# Mutations at the interface of an antibody Fv with MPT63

The target was the immunogenic protein MPT63 of Mycobacterium tuberculosis.

Target sequence: AYPITGKLGSELTMTDTVGQVVLGWKVSDLKSSTAVIPGYPVAGQVWEATATVNAIRGSVTPAVSQFNARTADGINYRVLWQAAGPDTISGATIPQGEQSTGKIYFDVTGPSPTIVAMNNGMEDLLIWEP

Starting Fv, numbered sequentially along each chain: VH: QVQLVQSGAEVKKPGASVKVSCKASGYTFTVSIMEWVRQAPRQGLEWMGEIIPQNGETRLNQKFKDRVTMTRDTSTSTVYMELSSLRSEDTAVYYCARYEGREAFDYWGQGTLVTVSS VL: DIVMTQTPLSLSVTPGQPASISCRSSQSLYNENNPYSLYWYLHKPGQPPQLLIYEISNRASGVPDRFSGSGSGTDFTLKISRVEAEDVGVYYCMQIAGTPFTFGGGTKVEIK

Here is the predicted structure of the unmutated complex.
């Protein structure tokens, strides 16, 4: 049952709807960032985290647009998934046993976030907290 | 090092249940899948099903799904397989095995002999 | 269910001679999520099964290079270039292309 919650830096495991694909996500190093996001008019402070996806069974197409940085009282800052750079996590499919690592970026326009959450538009799936 | 240590041998009567444990160590228990496989005398290896330790979800071989229950305890890094309504043909060695990545069933427990006799 | 058929059922081999074990599946083992879904295990008396070959042709860590795997589609082969006394046991192929995961019936290898 979702959400699955763990500490920042830990790997959290999820499955596709039928359980044929099993994957892990790790999110660490949530912090303010000096990264420049070309073509995106940043309204607040850019923040970043490092995300790693691991294909435990089957091939995985990472849902990189589902990340949010979140404050303790529930304010969400949606990932800047359109902001492609050399360090940004790839959405490309990875085969079984492989992993992919990259940055995720947020435009933080209010209080500082302490949580990263993956949300599919209907519910939280994975939550990393301090 | 990765290690899977199973509970000891059991002797059961027909109609009883047996619960076999498999304690994992040497890796992150919740970042893997645990498989159960048995071997009856004069027979080959037979897959019974699997459990995902992170959330407890299972996928069972249809042959057993009405009689087998798989559970886990993340605080002790242990999975359990319980087989009910035992018959003499359930006499077998029962193995747990880890599924991780390209190698699939890469590490196996030592096996647990379950003998069903009247 | 995918039926895995192994031949021969047993081999009696003079030390130093080659051995070849065939595994045939009832349908193609291609699976777009796991395209190389065939594995080989050695099961020695008193020990758990030991992974020898993963994804058709890759040797597991610590497995001597006298073991090799090959095949595609429905036909797969395990070869032992020179059989040694430590190779005695029952060899199984396994598929994970579909559930239930299934094993071949086994091939017993003995030394003459």
């Amino acid at each position: 049952a979702y959400p699955i919650t763990g500490k920042l830096g830990s790997e959290l495991t999820m499955t596709d709807t039928v359980g044929q694909v099993v994957l892990g996500w790790k999110v660490s190093d949530l912090k303010s960032s000096t990264a420049v996001i070309p073509g995106y008019p940043v309204a607040g402070q850019v923040w970043e985290a490092t995300a790693t996806v691991n294909a435990i069974r089957g091939s995985v197409t990472p849902a990189v647009s589902q990340f949010n940085a979140r404050t303790a009282d529930g304010i969400n800052y949606r990932v800047l998934w359109q902001a492609a750079g050399p360090d940004t996590i790839s959405g490309a499919t990875i085969p079984q046993g492989e992993q992919s690592t990259g940055k995720i970026y947020f435009d933080v326009t209010g209080p500082s976030p302490t949580i990263v959450a993956m949300n599919n538009g209907m519910e939280d799936l994975l939550i990393w907290e301090p | 090092q990765v290690q899977l240590v199973q509970s000891g041998a059991e002797v059961k009567k027909p109609g009883a249940s047996v619960k076999v444990s498999c304690k994992a160590s040497g890796y992150t228990f919740t970042v893997s899948i645990m498989e159960w496989v048995r071997q009856a005398p004069r027979q080959g290896l037979e897959w019974m099903g699997e459990i995902i330790p992170q959330n407890g979800e299972t996928r069972l071989n249809q042959k057993f799904k009405d009689r087998v229950t798989m559970t886990r305890d993340t605080s002790t890094s242990t999975v359990y397989m319980e087989l009910s309504s035992l018959r003499s043909e359930d006499t077998a060695v029962y193995y747990c095995a880890r599924y991780e990545g390209r190698e699939a069933f890469d590490y196996w427990g030592q096996g647990t002999l379950v003998t069903v006799s009247s | 269910d995918i039926v895995m058929t192994q031949t021969p059922l047993s081999l009696s081999v003079t030390p130093g001679q080659p051995a070849s074990i065939s595994c045939r599946s009832s349908q193609s083992l291609y699976n777009e999520n796991n395209p190389y879904s065939l594995y080989w295990y050695l099961h020695k008396p008193g020990q758990p099964p030991q992974l020898l070959i993963y994804e058709i042709s890759n040797r597991a860590s610590g497995v001597p290079d006298r073991f090799s795997g090959s095949g595609s589609g429905t036909d797969f082969t395990l070869k032992i270039s020179r059989v040694e006394a430590e190779d005695v046991g029952v060899y199984y192929c396994m598929q994970i292309a579909g559930t239930p995961f299934t094993f071949g019936g086994g091939t017993k290898v003995e030394i003459k």

All structures and outcomes were computed, so the rankings express predicted interface quality and rest on no experiment.

## 1. Heavy Q54N + light N33I

Heavy Q54N + light N33I ranked level with the starting design, which remained the working design. The shorter heavy N54 kept the hydrogen bond to the target T13 backbone and added one to that of E11. Light I33 preserved a main-chain pairing with target S59, which needs no particular side chain.

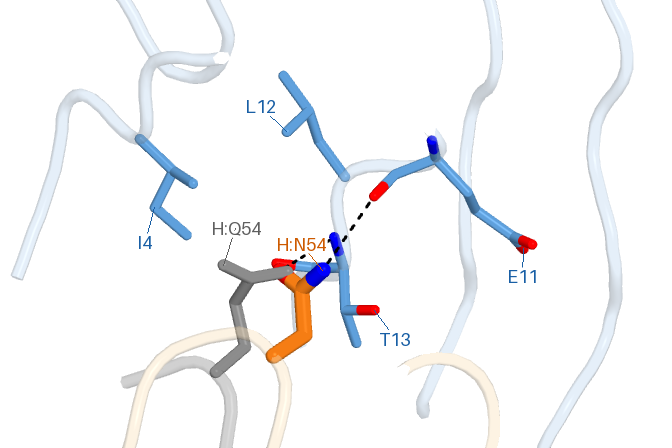
Heavy Q54N near target I4 and E11–T13, with the old side chain gray, the new one orange and target residues blue. In every panel, a dashed line is a polar contact in that particular model; the text follows the consensus of the predictions, so the two can differ.

## 2. Heavy Q54G + light N34F

Predicted affinity held steady with heavy Q54G + light N34F, and the pair was set aside. Glycine gave up the hydrogen bond and packing at target T13. Phenylalanine traded a hydrogen bond to target Q96 for packing against Q20, V21, R57 and G58. A loss and a gain may have cancelled.

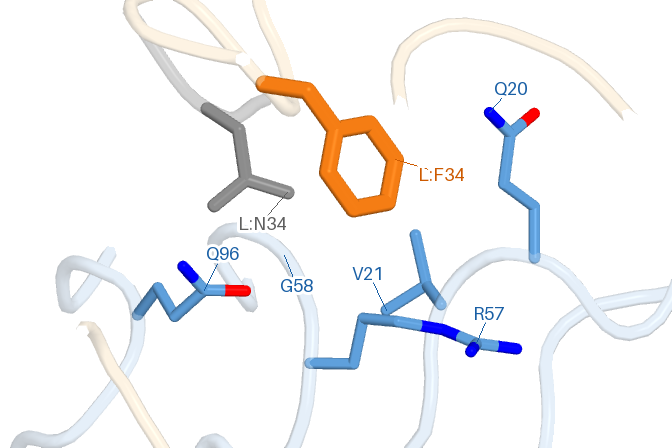
Light N34F among target Q20, V21, R57, G58 and Q96.

## 3. Heavy V31T + heavy Q54N

Heavy V31T + heavy Q54N was computed to be neutral and was not kept. Threonine only grazed target E11, where valine had rested. Heavy N54 added hydrogen bonds to the target E11 backbone and T13 side chain, with no net benefit to the pair.

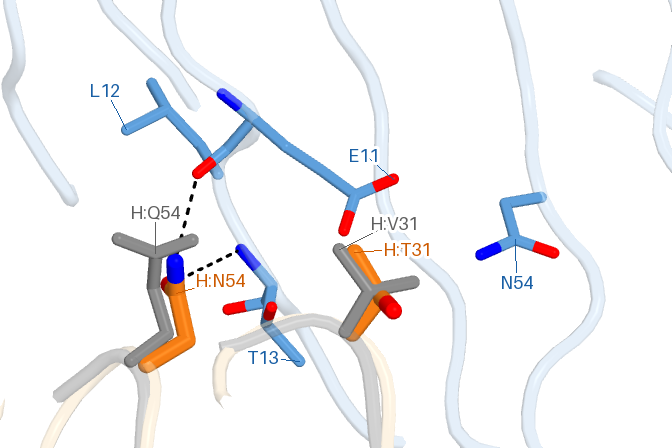
Heavy V31T + heavy Q54N near target E11–T13 and N54, with the old binder overlaid on the new pose.

## 4. Light N33Y + light N34Y

Light N33Y + light N34Y left the ranking, and the working design, unchanged. Light Y33 lay against target Q20 and V21 while retaining the main-chain bond to S59. Light Y34 exchanged the bond to target Q96 for one to the Q20 backbone and leaned on R57.

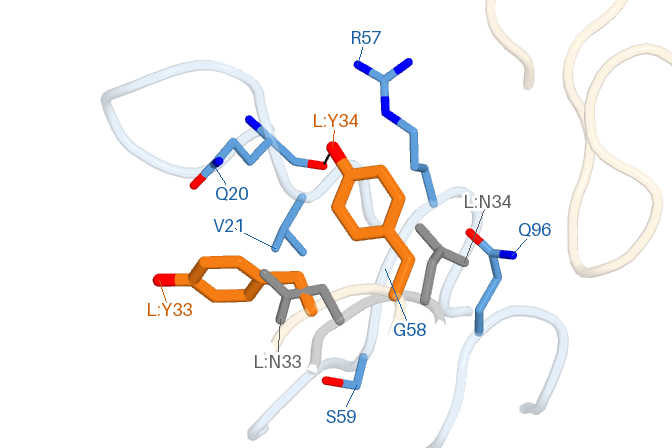
Light N33Y + light N34Y beside target Q20, V21, R57–S59 and Q96.

## 5. Light N34F

With light N34F alone, predicted affinity increased greatly, and this variant became the working design. In place of the hydrogen bond to target Q96, the ring covered Q20, V21, R57 and G58, while heavy N55 gained contact with target I4. Burying the nonpolar portions of these residues plausibly outweighed one polar bond. The comparison suggests that heavy Q54G had masked this gain in variant 2.

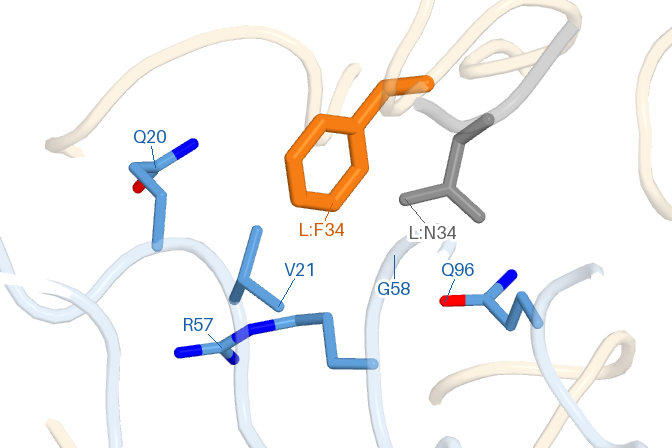
Light N34F with target Q20, V21, R57, G58 and Q96.

## 6. Heavy V31T + heavy Q54N

On the new working design, heavy V31T + heavy Q54N ranked lower and was dropped. As in variant 3, packing on target E11 loosened and asparagine added hydrogen bonds, but this time glutamine's contact with target L12 was also lost. That may explain the different outcome, although neither mutation was isolated.

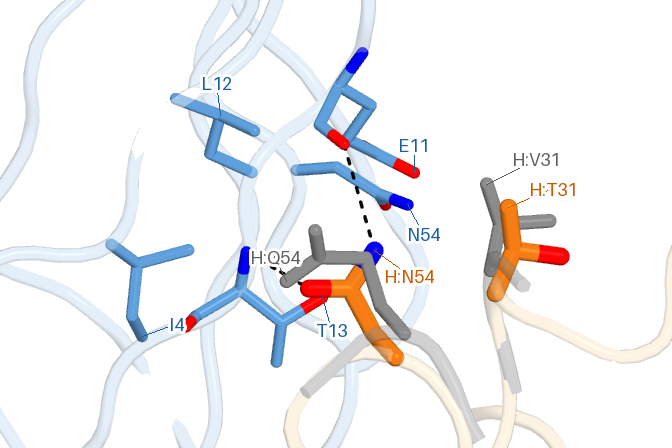
Heavy V31T + heavy Q54N near target I4, E11–T13 and N54.

## 7. Heavy Q54N + heavy E57Q

The predicted effect of heavy Q54N + heavy E57Q was negligible, and neither was retained. Here asparagine kept the packing on target L12 and T13 and bonded to the E11 and T13 backbones. Heavy position 57 stayed at the fringe near target T15, whether charged or neutral.

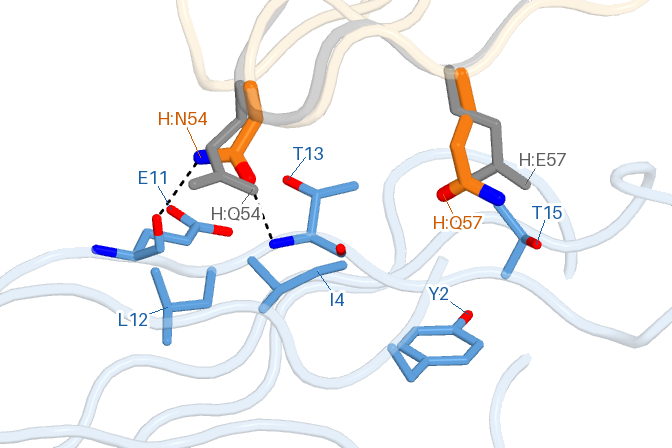
Heavy Q54N + heavy E57Q beside target Y2, I4, E11–T13 and T15.

## 8. Light N33K

Light N33K was computed to be unfavorable and was discarded. Lysine kept the contact with target V21 and the main-chain pairing with S59, but lost asparagine's side-chain bond to S59. Farther away, heavy I52 lost its packing on target T13 and V22. Either loss could have contributed.

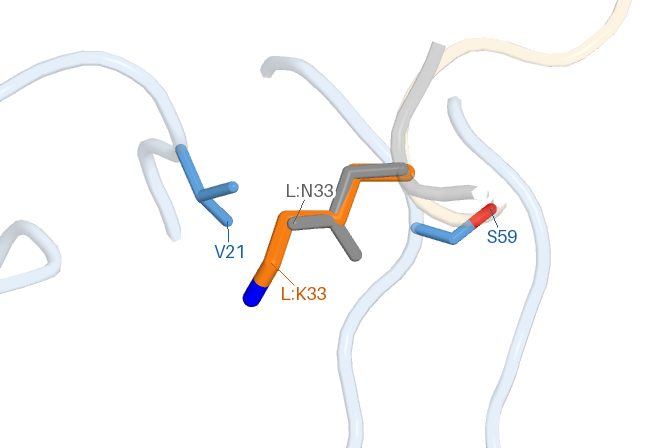
Light N33K beside target V21 and S59.

## 9. Light E32N

Predicted affinity decreased with light E32N, so glutamate stayed. Its backbone had bonded to target S59, which asparagine scarcely reached, and heavy I52 again lost its packing. The side chain may matter indirectly, by positioning its loop.

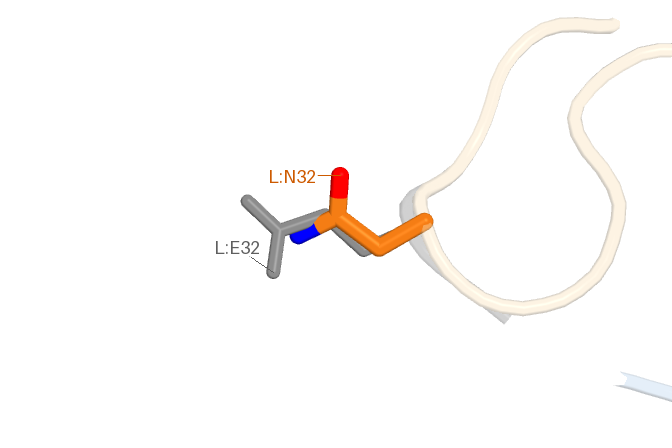
Light E32N, with no target residue near enough to be drawn.

## 10. Heavy R102K + light A97V

Heavy R102K + light A97V ranked alongside the working design and was not adopted. Arginine had only skimmed target Q96 and G97, whereas lysine bonded to the Q96 backbone and formed a salt bridge with E98. Against this, light V97 lost a backbone bond to target Q20, and heavy I33 and I52 lost some packing, possibly offsetting the gain.

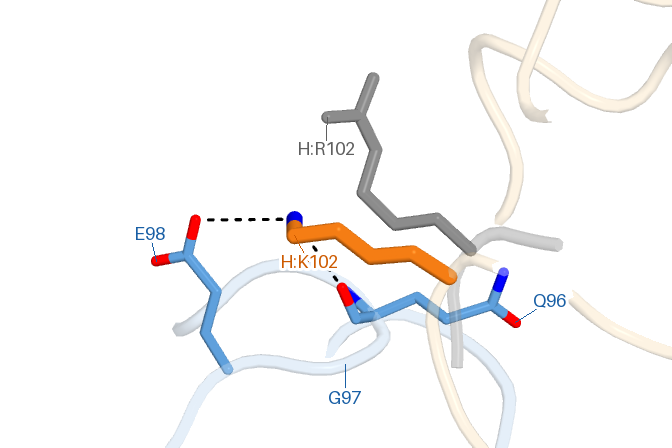
Heavy R102K near target Q96, G97 and E98.

## 11. Heavy Q54H + heavy R102T

The predicted effect of heavy Q54H + heavy R102T was strongly negative, and both were dropped. Histidine still lay against target L12 and T13, and threonine made contact with Q96. However, heavy positions 54 and 55 both lost their hydrogen bonds to the target T13 backbone. Packing may be a poor substitute along this strand, though the two mutations were not separated.

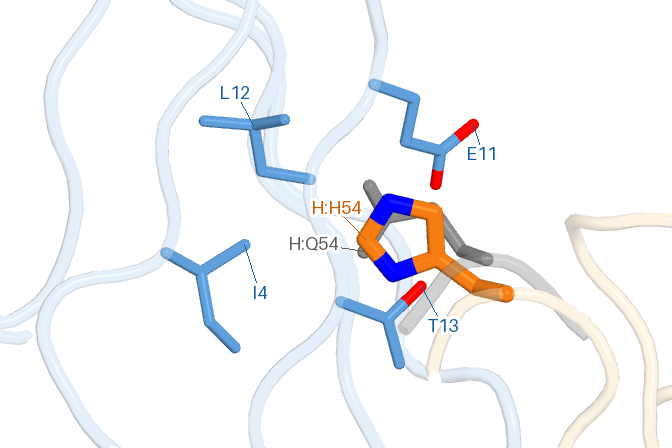
Heavy Q54H beside target I4 and E11–T13.

## 12. Heavy E57Q + heavy Y99L

Heavy E57Q + heavy Y99L ranked far lower and was rejected. The complex could not be modelled reliably, so its contacts are unknown. Tyrosine had packed against target R57 and Q96 and hydrogen-bonded to Q96. Since leucine lacks both ring and hydroxyl, and E57Q was tolerated in variant 7, Y99L is the likelier cause.

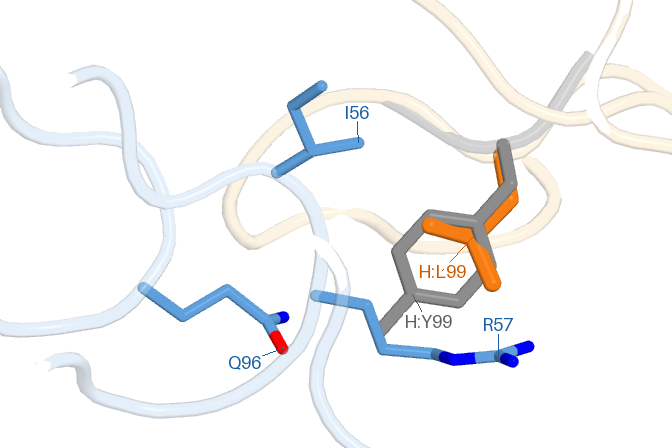
Heavy Y99L with target I56, R57 and Q96.

## 13. Heavy V31T + heavy Q54G

With heavy V31T + heavy Q54G, predicted affinity decreased sharply, and the working design stood. Threonine maintained contact with target E11, but glycine surrendered the packing on L12 and T13 and the bond to the T13 backbone. Light N33 also lost its bonds to target S59, suggesting a disturbance that spread to the other chain.

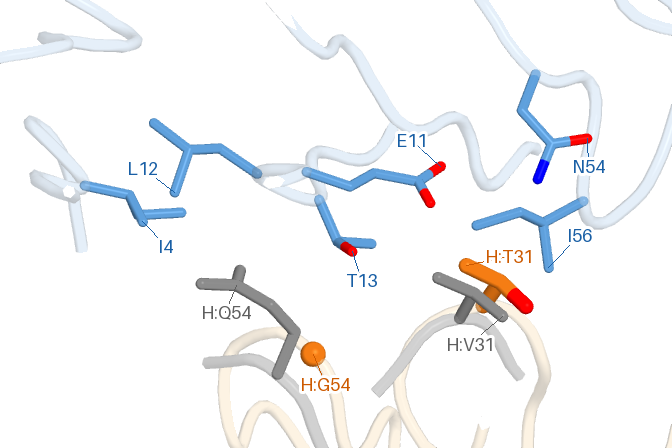
Heavy V31T + heavy Q54G near target I4, E11–T13, N54 and I56.

## 14. Heavy V31S + light N33K

Heavy V31S + light N33K ranked slightly higher and became the working design. Serine replaced valine's packing on target E11 with a hydrogen bond, a natural match for a carboxylate. Lysine again lacked the side-chain bond to target S59, but heavy I52 kept its contacts. Because N33K alone had been unfavorable, the benefit probably came from serine.

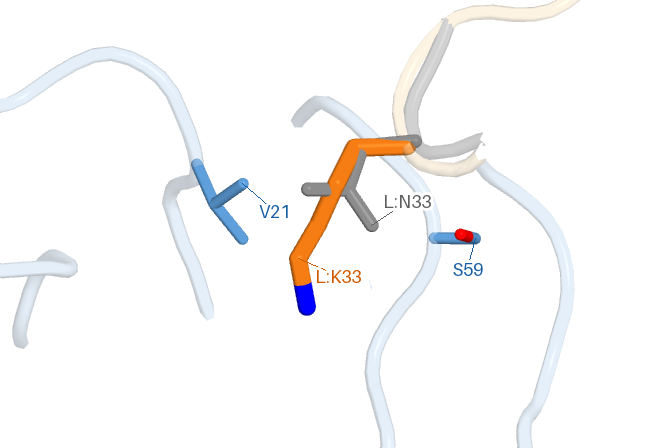
Light N33K next to target V21 and S59.

## 15. Light F34V

Light F34V made no appreciable difference to predicted affinity, and phenylalanine stayed. Of the ring's target partners, valine kept only Q20. Light N31, however, gained a hydrogen bond to target Q20, and light K33 a salt bridge with target D16. These may have compensated, making the ring dispensable in this setting.

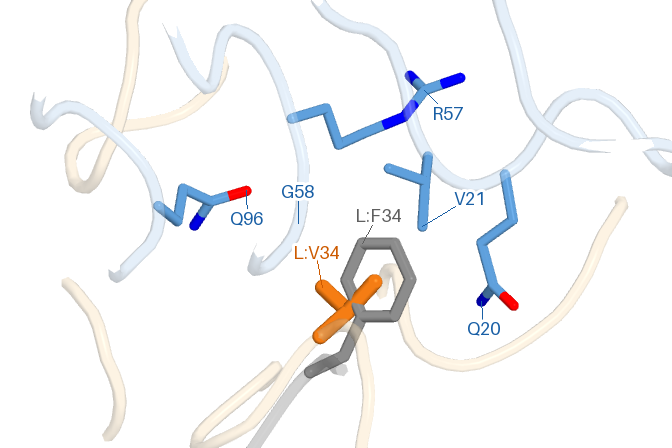
Light F34V among target Q20, V21, R57, G58 and Q96.

## 16. Heavy Q54G + heavy R102K

Heavy Q54G + heavy R102K was computed to be neutral and was not carried forward. Glycine once more released target L12 and T13, while lysine engaged the Q96 backbone and E98. Together with new backbone bonds from heavy T30 and G101, the lysine contacts may have balanced the loss.

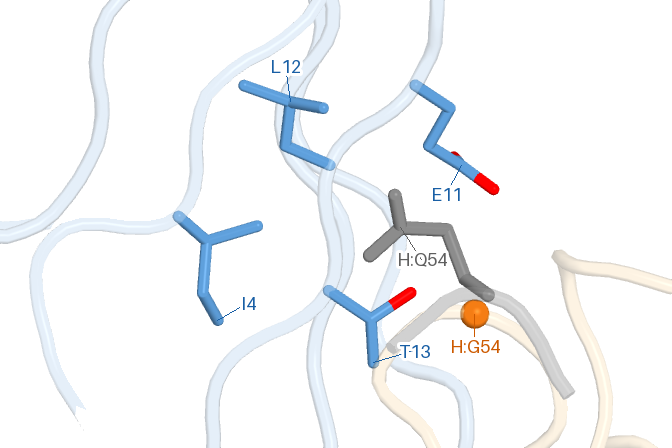
Heavy Q54G beside target I4 and E11–T13.

## 17. Heavy E57Q + heavy R102K

For heavy E57Q + heavy R102K the predicted effect was slightly positive, and both entered the working design. Glutamine gave up glutamate's bond to the target A1 backbone. Lysine again made the Q96 backbone bond and E98 salt bridge that arginine had missed. It is the more plausible contributor, although it was never tested alone.

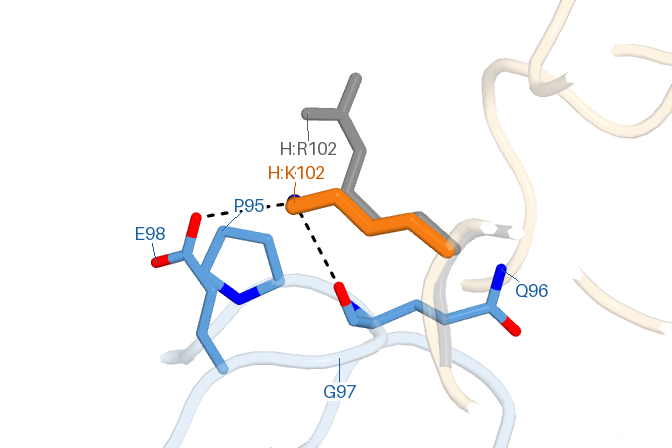
Heavy R102K near target P95–E98.

## 18. Heavy Q54G + light K33Y

Heavy Q54G + light K33Y was computed to be highly unfavorable and was discarded. Tyrosine reproduced lysine's contacts with target V21 and S59, whereas glycine lost glutamine's hold on L12 and T13. Heavy I52 also slipped off target T13. The losses point toward Q54G without excluding a cost from tyrosine.

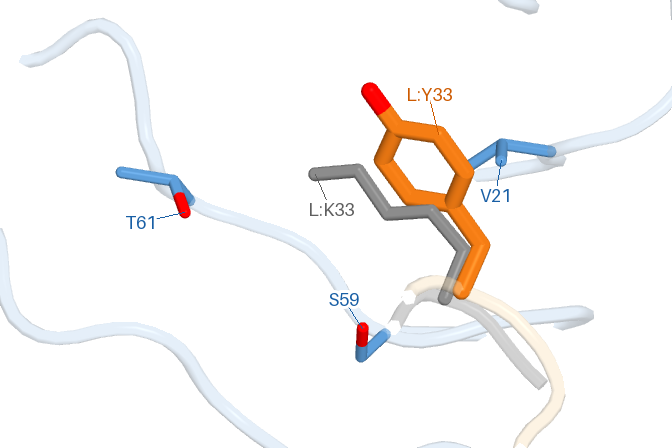
Light K33Y beside target V21, S59 and T61.

## 19. Light T99S

Predicted affinity increased slightly with light T99S, which was kept. Serine lost threonine's hydrogen bond to target Q20, and heavy R59 lost one to the target G19 backbone. These contacts do not explain the improvement.

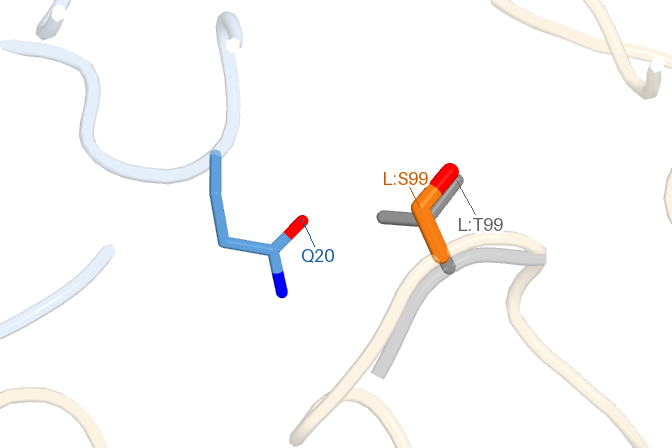
Light T99S next to target Q20.

## What the predictions favor against MPT63

Variant 19 was the best design overall and ranked far higher than the start, with a confidently predicted interface. It carried heavy V31S + E57Q + R102K and light N33K + N34F + T99S.

Final Fv: VH: QVQLVQSGAEVKKPGASVKVSCKASGYTFTSSIMEWVRQAPRQGLEWMGEIIPQNGQTRLNQKFKDRVTMTRDTSTSTVYMELSSLRSEDTAVYYCARYEGKEAFDYWGQGTLVTVSS VL: DIVMTQTPLSLSVTPGQPASISCRSSQSLYNEKFPYSLYWYLHKPGQPPQLLIYEISNRASGVPDRFSGSGSGTDFTLKISRVEAEDVGVYYCMQIAGSPFTFGGGTKVEIK

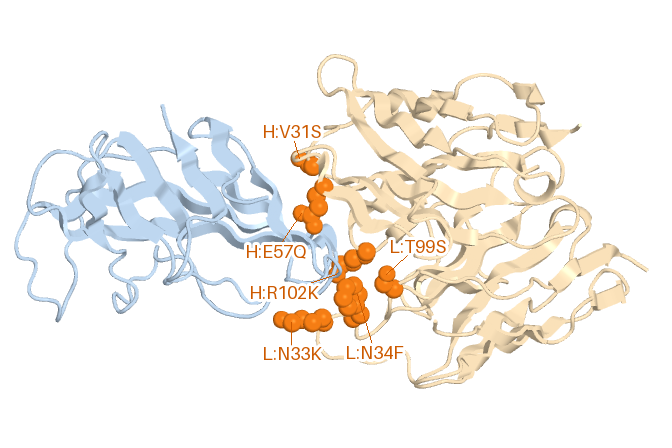
The final complex, with the target pale blue, the binder pale orange and side chains that differ from the start as orange spheres.

The modelled interface centered on target R57, held by salt bridges from heavy E35 and E50 and surrounded by heavy I33 and Y99 and light F34 and F101. Of these, only heavy 99 and light 34 were varied. The predictions favor keeping tyrosine at heavy 99, where it also bonded to target Q96, and placing a hydrophobic residue at light 34. Phenylalanine there gave the one large gain, though valine matched it in a later design.

Along the target strand at L12 and T13, they favor an amide at heavy 54 that both packs and bonds to the backbone, with glutamine the safest choice. Smaller and less certain preferences are serine at heavy 31 for target E11, lysine at heavy 102 for target E98, and serine at light 99. Light 33 paired with target S59 through its main chain and did so with several side chains.

The predictions argue against light E32N, against light N33K on its own and, on the evidence of paired mutations, against leucine at heavy 99 and glycine or histidine at heavy 54.